# Mutating an antibody Fv against a peptidylprolyl isomerase

Target, a peptidylprolyl isomerase from Dikarya: MHFSTPLFLTLASVVSLAFAEVNIEVTKTVECTRKTQRGDTIEVHYRGTLAADGSEFDASYNRGKPLSFRVGQGMVIKGWDEGLLDMCVGEQRTLTIPPDFAYGDRGMPPVIPPKATLIFTTELMGIDGVKKDEL

Starting Fv, numbered sequentially along each chain: VH: QITLKESGPTLVKPTQTLTLTCTVSGFDVSEYILNWIRQPPGKALEWLGVIAYNDAKLYNAAFMSRLTITKDNSKNQVVLTMNNMDPVDTATYYCARQDFGPSPVALDYWGQGTLVTVSS VL: DIQMTQSPSSLSASVGDRVTITCKASQDIKDYLAWYQQKPGKAPKLLIYDADNRHTGVPDRFSGSGYGTDFTFTISSLQPEDIATYFCQQDLGEQWTFGQGTKLEIK

Computed backbone of the complex, before any changes:
């Protein structure tokens, strides 16, 4: 009984390990029947900021056109591949993406520092091959 | 179509300043990260430096005293300036694009390169 | 600087062969490694990023693996159009470095 204290500290250390997750906040809801799924080519407007200081590192709006990519295929950071599924055209989301789902310990110098949490505001503009009247 | 093209002198004398221009098409330099890389004949590629869309810069420490990377958004160009050229600086010089935002870290598109010879 | 050492320096193989190229980092770089293909007189082309992810449009016969210091690039069934020099590149931190390259030829 007098030797149990070290075991509690060991178990607490193992239990205290937390997984960082992508936080998905729907900021504009849209009702639809056709939602994004893995393998879709989607068109997304976005603005990316560093969580630490709110500084903008990228925005598709500055280019005047959305980013087009195949979701769920590793063409983007993990947080995007997870955070932009099951999404209706016209829906907006704020993604808070921890480093393990973004650029990790390496970052992307000189723009994104190591171990950065990223915040993306996103708007789904379209799903390729899906017409406006089919939504 | 995404293209990058390096242009500038092919022959430079020792001590002169080299200026190379990377002209891009299919994307804007104001929205991407551009790298300069060189390859001396028969040797490995050497990363020289990078300029981000917000003018943030990093240089290879071995060259940083002689390097300047700038961009001209209106011409869609990135410019490498390298002072005090020496025969050991003879190499093929490349520019390469690095995507950013939600994209993975990689040099996804490269120019064809331009050979610069440094000799008397 | 992190040194990247490729093996072999050159390689000759037959169409249909499995080809393996290795890259060793002088320190732990996790999976922060890319592979490039450069055909003679052509621009380098990205094949693999983050050690094992194929870039868009890269055929399934190209693959990468590894973590830490030891990395492998594989062509599962060599094709005639795969004649090129192949380079690894580490992209950990702020001082990127390349392997010296492996020249691949067809017998």
């Amino acid at each position: 009984m007098h030797f149990s204290t070290p075991l509690f500290l060991t178990l607490a250390s193992v239990v205290s390990l937390a997984f960082a997750e992508v936080n998905i906040e729907v900021t504009k809801t849209v009702e639809c029947t056709r939602k994004t799924q893995r393998g879709d080519t989607i068109e997304v407007h976005y603005r990316g900021t560093l969580a630490a200081d709110g500084s903008e590192f990228d925005a598709s709006y500055n280019r005047g056109k959305p980013l087009s990519f195949r979701v769920g295929q590793g063409m983007v950071i993990k947080g995007w591949d997870e955070g932009l599924l099951d999404m209706c055209v016209g829906e907006q989301r704020t993604l808070t993406i921890p480093p393990d789902f973004a650029y990790g310990d390496r970052g992307m110098p000189p723009v994104i520092p190591p171990k950065a949490t990223l915040i993306f505001t996103t708007e789904l503009m379209g799903i390729d091959g899906v017409k406006k009247d089919e939504l | 179509q995404i293209t990058l093209k390096e242009s500038g002198p092919t022959l430079v004398k020792p001590t002169q300043t080299l200026t190379l221009t990377c002209t891009v098409s299919g994307f804007d330099v104001s929205e991407y990260i551009l790298n300069w890389i060189r390859q001396p004949p028969g040797k490995a590629l050497e990363w020289l430096g990078v300029i981000a869309y917000n003018d943030a810069k990093l240089y290879n420490a071995a060259f940083m005293s002689r390097l300047t990377i700038t961009k001209d958004n209106s011409k869609n160009q990135v410019v490498l300036t390298m002072n005090n050229m020496d025969p050991v600086d003879t190499a093929t010089y490349y520019c390469a694009r690095q995507d950013f935002g939600p994209s993975p870290v990689a040099l996804d598109y490269w120019g064809q390169g331009t050979l610069v010879t440094v000799s008397s | 600087d992190i040194q990247m050492t490729q093996s072999p320096s050159s390689l000759s193989a037959s169409v249909g062969d499995r080809v393996t190229i290795t890259c060793k980092a002088s320190q732990d770089i996790k999976d922060y490694l890319a592979w490039y293909q450069q055909k003679p007189g052509k621009a380098p082309k990205l094949l693999i990023y983050d050690a094992d992810n194929r870039h868009t449009g890269v055929p399934d016969r190209f693959s990468g693996s590894g973590y830490g210091t030891d990395f492998t690039f594989t062509i599962s069934s060599l094709q005639p159009e795969d004649i090129a020099t192949y380079f690894c590149q580490q992209d950990l931190g702020e001082q990127w470095t390349f392997g010296q390259g492996t020249k691949l030829e067809i017998k």

All structures and binding effects below came from computation, and none was measured.

## Round 1: heavy-chain L58P

Heavy-chain L58, in CDR-H2, rested against target P110 before it was changed to proline. The grip of the L58P variant was predicted to loosen greatly, so the starting design remained the incumbent. The variant could not be placed reliably on the target. Proline restricts the backbone and lacks an amide hydrogen, so it may have distorted this stretch of CDR-H2.

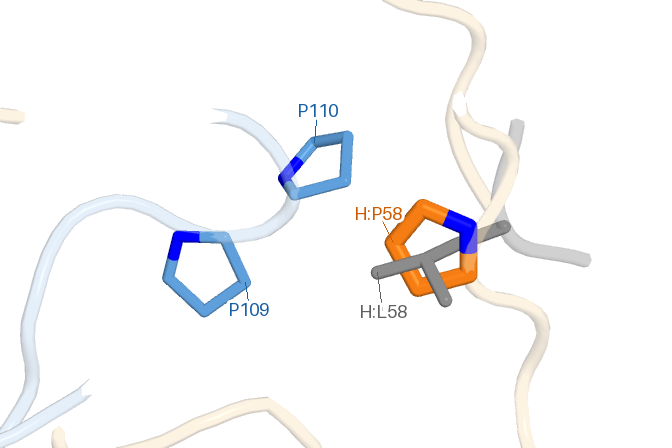
Heavy-chain L58P, with the old side chain in gray, the new one in orange, and target P109 and P110 in blue. Dashes in these pictures mark polar contacts in a single prediction; a bond that most other predictions lack is treated as absent in the text.

## Round 2: heavy-chain D99N

Heavy-chain D99, in CDR-H3, only grazed target M108. With D99N, the Fv was predicted to be a better binder, and it became the incumbent. The asparagine settled against M108. A neutral amide is probably easier to bury beside methionine than a charged carboxylate of similar size.

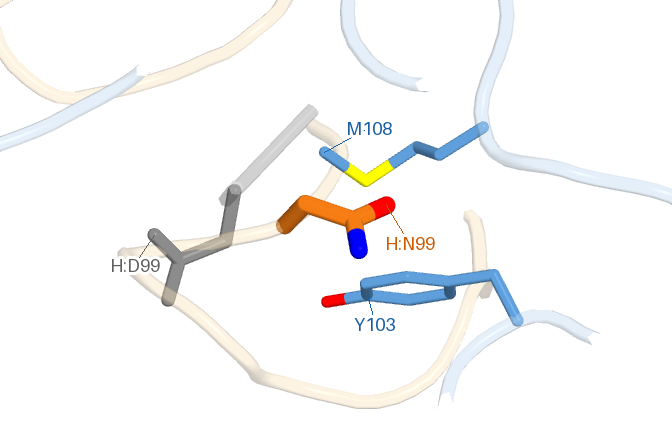
Heavy-chain D99N with target Y103 and M108.

## Round 3: heavy-chain G101E

Heavy-chain G101, in CDR-H3, lightly touched target Y46, D58 and Y103. The computed binding of the G101E variant was far weaker than the incumbent's, and glycine stayed. The glutamate only brushed Y103, and the pose shifted. Heavy-chain P104 gained contact with target Y103, but heavy-chain P102 lost target W80 and F120, and heavy-chain L58 lost target P109. A long, charged side chain probably suited this largely aromatic pocket poorly.

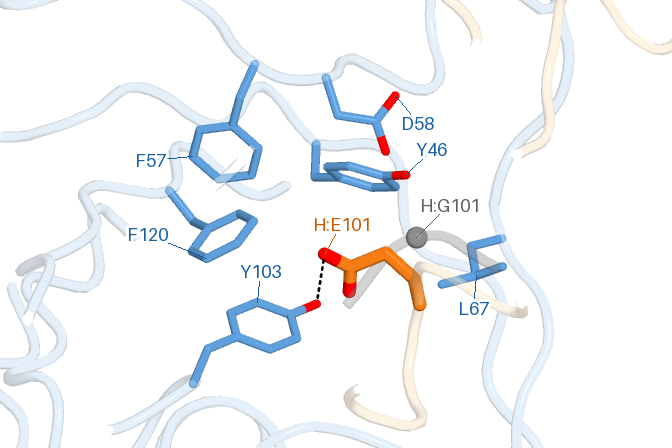
Heavy-chain G101E with target Y46, F57, D58, L67, Y103 and F120.

## Round 4: heavy-chain F100V

Heavy-chain F100, in CDR-H3, lay against target L67. With F100V, predicted binding was essentially unaffected, and the incumbent stood. Valine made only faint contact with target D58 and M108. Heavy-chain V50 gained target P110, while heavy-chain L58 lost target P109. The ring's contact with L67 therefore seemed dispensable or readily offset.

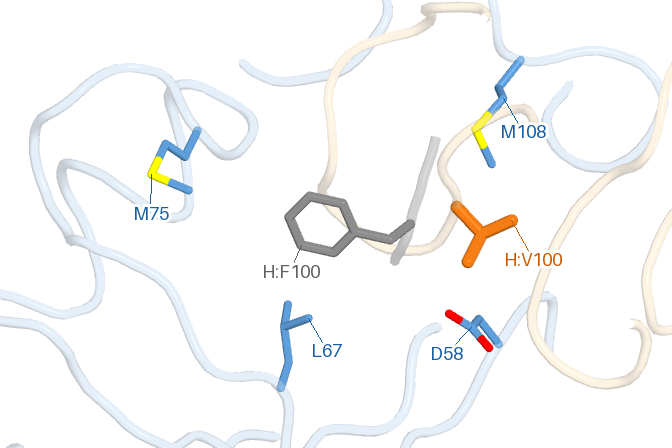
Heavy-chain F100V with target D58, L67, M75 and M108.

## Round 5: heavy-chain N54Y

Heavy-chain N54, in CDR-H2, just reached target V111. The modelled grip of the N54Y variant loosened sharply, and the mutation was dropped. Yet the tyrosine hydrogen-bonded to target E56 and leaned on target F57, and heavy-chain A52 gained target P110. These added contacts did not explain the loss.

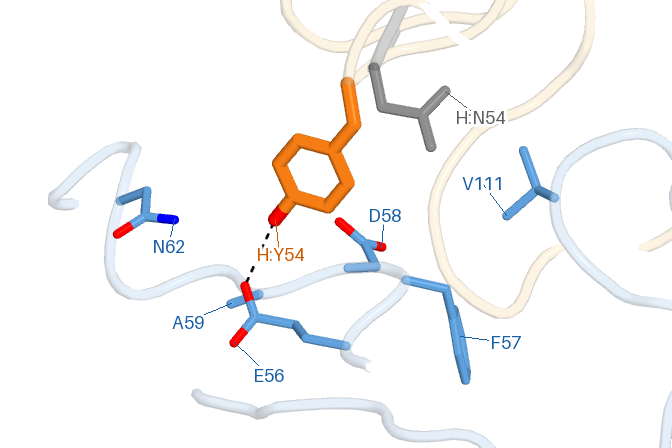
Heavy-chain N54Y with target residues including E56, F57 and V111.

## Round 6: heavy-chain S103M

Heavy-chain S103, in CDR-H3, hydrogen-bonded through its backbone to target Y103. S103M gave a better predicted binder and joined D99N in the incumbent. Methionine kept the backbone bond and reached target L67, plausibly because its flexible, nonpolar side chain could cover a leucine that serine could not.

Other changes may have contributed. Heavy-chain V50 and A52 met target P110, and heavy-chain Q98 hydrogen-bonded to the backbone of target P109. Meanwhile, heavy-chain L58 left both prolines, and heavy-chain P104 left target V76.

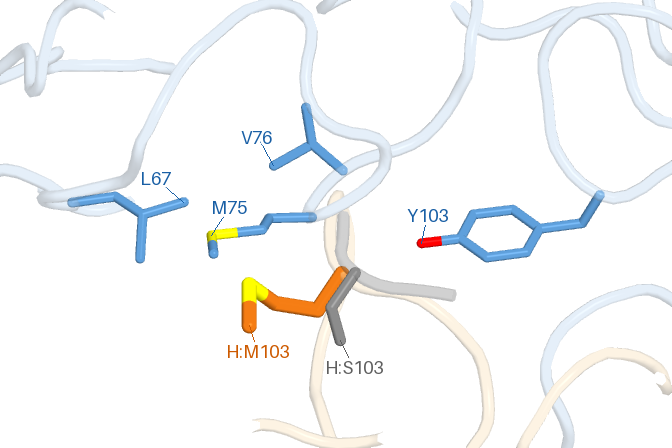
Heavy-chain S103M with target L67, M75, V76 and Y103.

## Round 7: light-chain E94D

Light-chain E94, in CDR-L3, skimmed target P109. The E94D variant's expected binding was on par with the incumbent's, so glutamate was retained. Aspartate sat more closely against P109, but shortening the side chain while keeping its charge apparently mattered little.

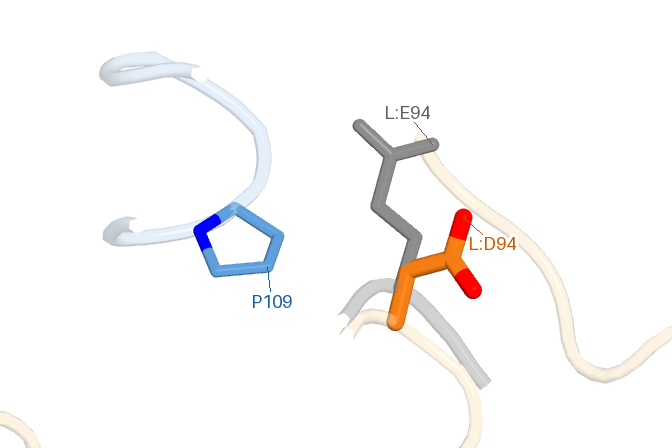
Light-chain E94D with target P109.

## Round 8: heavy-chain Y53W

Heavy-chain Y53, in CDR-H2, contacted target F57 and D58 and hydrogen-bonded to the F57 backbone. With Y53W, predicted binding suffered, and tyrosine stayed. Tryptophan preserved those interactions and added target M108 and V111. Heavy-chain I33 also gained M108, and heavy-chain L58 regained target P109 and P110.

However, heavy-chain A52 lost P110, while P109 lost both its bond from heavy-chain Q98 and its contact with light-chain W96. The bulkier ring may have disturbed the fit around the two prolines.

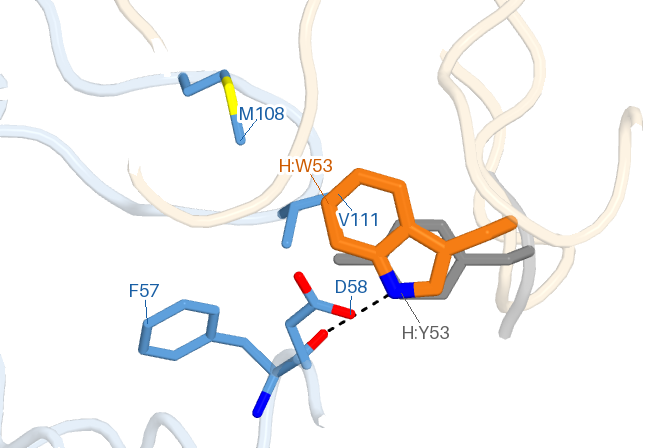
Heavy-chain Y53W with target F57, D58, M108 and V111.

## Round 9: light-chain Y32T

Light-chain Y32, in CDR-L1, lay alongside target R106. The computed grip of the Y32T variant neither tightened nor loosened appreciably, leaving the incumbent in place. Threonine still contacted R106, and heavy-chain E31 gained a backbone hydrogen bond to target R63. An aromatic ring did not appear essential here.

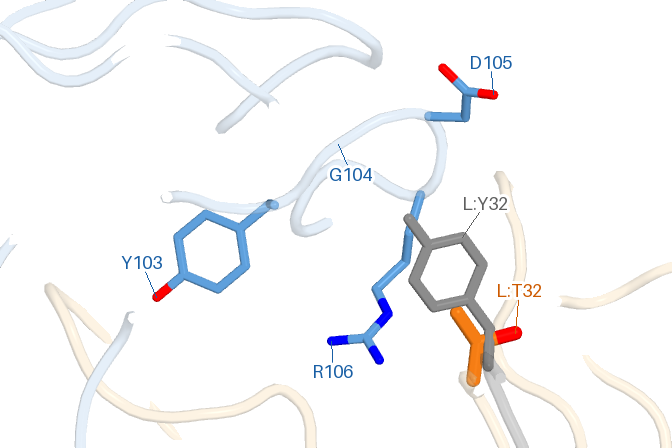
Light-chain Y32T with target Y103, G104, D105 and R106.

## Round 10: light-chain Y32V

The same light-chain Y32, still against target R106, was changed to valine. Y32V made a poorer predicted binder than the incumbent and was discarded. Valine found no lasting contact with the target. Heavy-chain Q98 and light-chain W96 lost their hold on target P109, and heavy-chain M103 lost target L67. Valine resembles threonine in shape but lacks the hydroxyl that threonine and tyrosine share, so some polarity may be preferred beside the arginine.

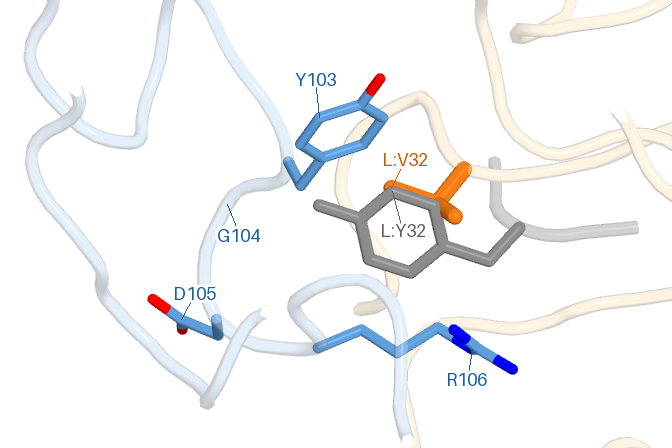
Light-chain Y32V with target Y103, G104, D105 and R106.

## Round 11: heavy-chain A52G

Heavy-chain A52, in CDR-H2, sat against target P110. Modelled binding of the A52G variant roughly matched the incumbent's, and alanine was kept. Glycine scarcely reached P110, and heavy-chain Y53 lost its bond to the target F57 backbone. Heavy-chain Y32, L58 and P102 gained target R63, P109 and V76, respectively, which may have balanced the losses.

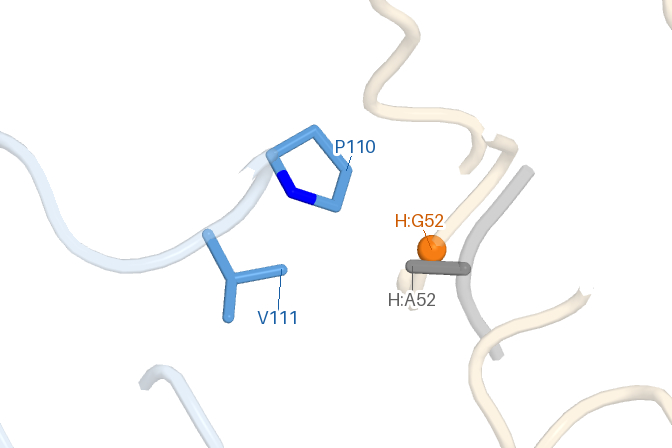
Heavy-chain A52G with target P110 and V111.

## Round 12: heavy-chain K57L

Heavy-chain K57, in CDR-H2, had only marginal contact with target P110. With K57L, computed binding was largely unaffected, and the mutation was not adopted. Leucine likewise only grazed P110, and light-chain W96 lost target P109. This position probably lay too far toward the edge for its charge to matter much.

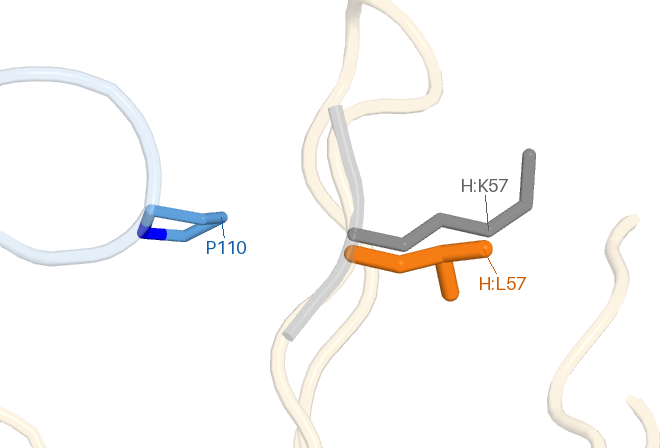
Heavy-chain K57L with target P110.

## Round 13: heavy-chain G101V

In the incumbent's CDR-H3, heavy-chain G101 brushed target Y46, D58, Y103 and M108. The predicted grip of the G101V variant was about as tight as before, so glycine remained. Valine made a backbone hydrogen bond to target Y46 and nestled against target F57, Y103, I112 and F120. Its neighbour, heavy-chain P102, gained target V76 but lost Y46 and F120. Valine seemed to fill the pocket partly at that neighbour's expense.

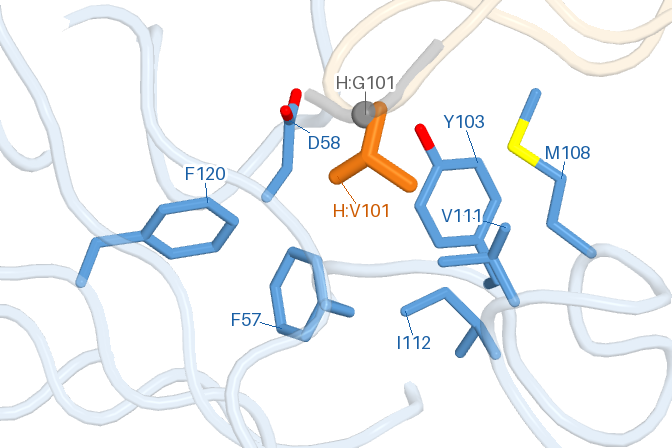
Heavy-chain G101V with target residues including F57, Y103, I112 and F120.

## Round 14: heavy-chain G101P

Heavy-chain G101, with the same faint contacts to target Y46, D58, Y103 and M108, was changed to proline. G101P yielded a better predicted binder and became the incumbent. Proline formed a backbone hydrogen bond to target Y46 and fitted against target F57, Y103, M108, V111 and I112. Heavy-chain P102 gained target V76 and gave up nothing. Unlike glutamate or valine, the compact ring apparently filled the space without dislodging P102, and it may also have stiffened the loop.

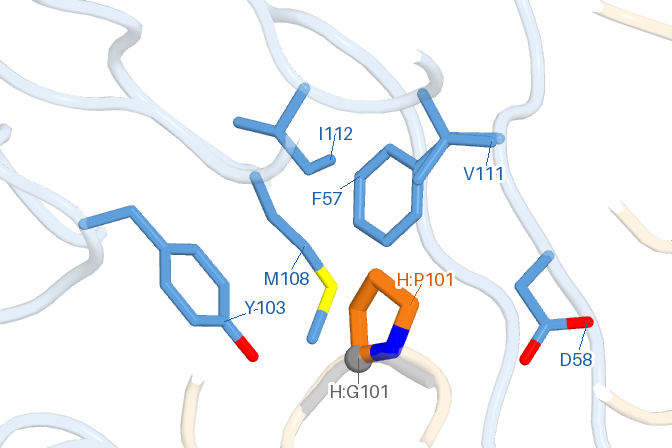
Heavy-chain G101P with target F57, D58, Y103, M108, V111 and I112.

## Heavy-chain D99N, G101P and S103M together

The best design overall carried these three mutations. It was predicted to bind far better than the starting Fv, and its interface was modelled with confidence.

Final sequence: VH: QITLKESGPTLVKPTQTLTLTCTVSGFDVSEYILNWIRQPPGKALEWLGVIAYNDAKLYNAAFMSRLTITKDNSKNQVVLTMNNMDPVDTATYYCARQNFPPMPVALDYWGQGTLVTVSS VL: DIQMTQSPSSLSASVGDRVTITCKASQDIKDYLAWYQQKPGKAPKLLIYDADNRHTGVPDRFSGSGYGTDFTFTISSLQPEDIATYFCQQDLGEQWTFGQGTKLEIK

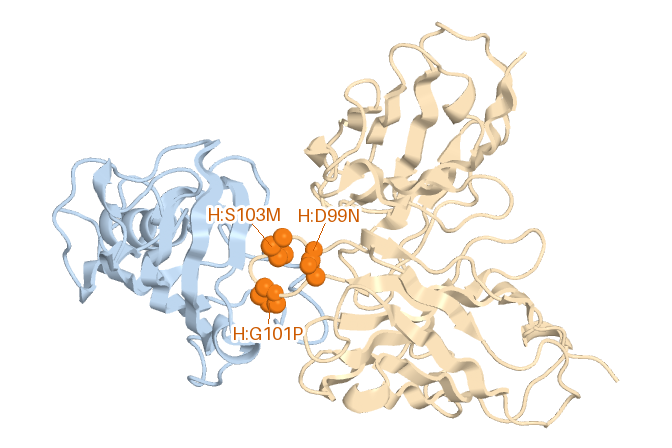
The whole complex, with the target in pale blue, the Fv in pale orange, and the heavy-chain D99N, G101P and S103M side chains as orange spheres.

## What the predictions favored

The predictions favored an uncharged, largely nonpolar CDR-H3. Heavy-chain P102 occupied the pocket formed by target Y46, L67, V76, I77, W80 and F120, with a backbone bond to I77. Around it, the preferred heavy-chain residues were proline at 101, methionine at 103 reaching target L67, and neutral asparagine at 99. In CDR-H2, heavy-chain Y53 bonded to the target F57 backbone, while the small, nonpolar heavy-chain V50, A52 and A56 met target P110.

The light chain supplied complementary charges, although these were never varied: light-chain D50 and D91 paired with target R106, and light-chain K30 with target D105. Light-chain position 32 accepted either tyrosine or threonine.

The mutations to avoid were heavy-chain L58P, G101E and N54Y, followed by heavy-chain Y53W and light-chain Y32V. Extra contacts alone were an unreliable guide, since larger aromatic residues in CDR-H2 touched more of the target yet weakened predicted binding. In the pocket, the predictions favored filling space while leaving heavy-chain P102 seated.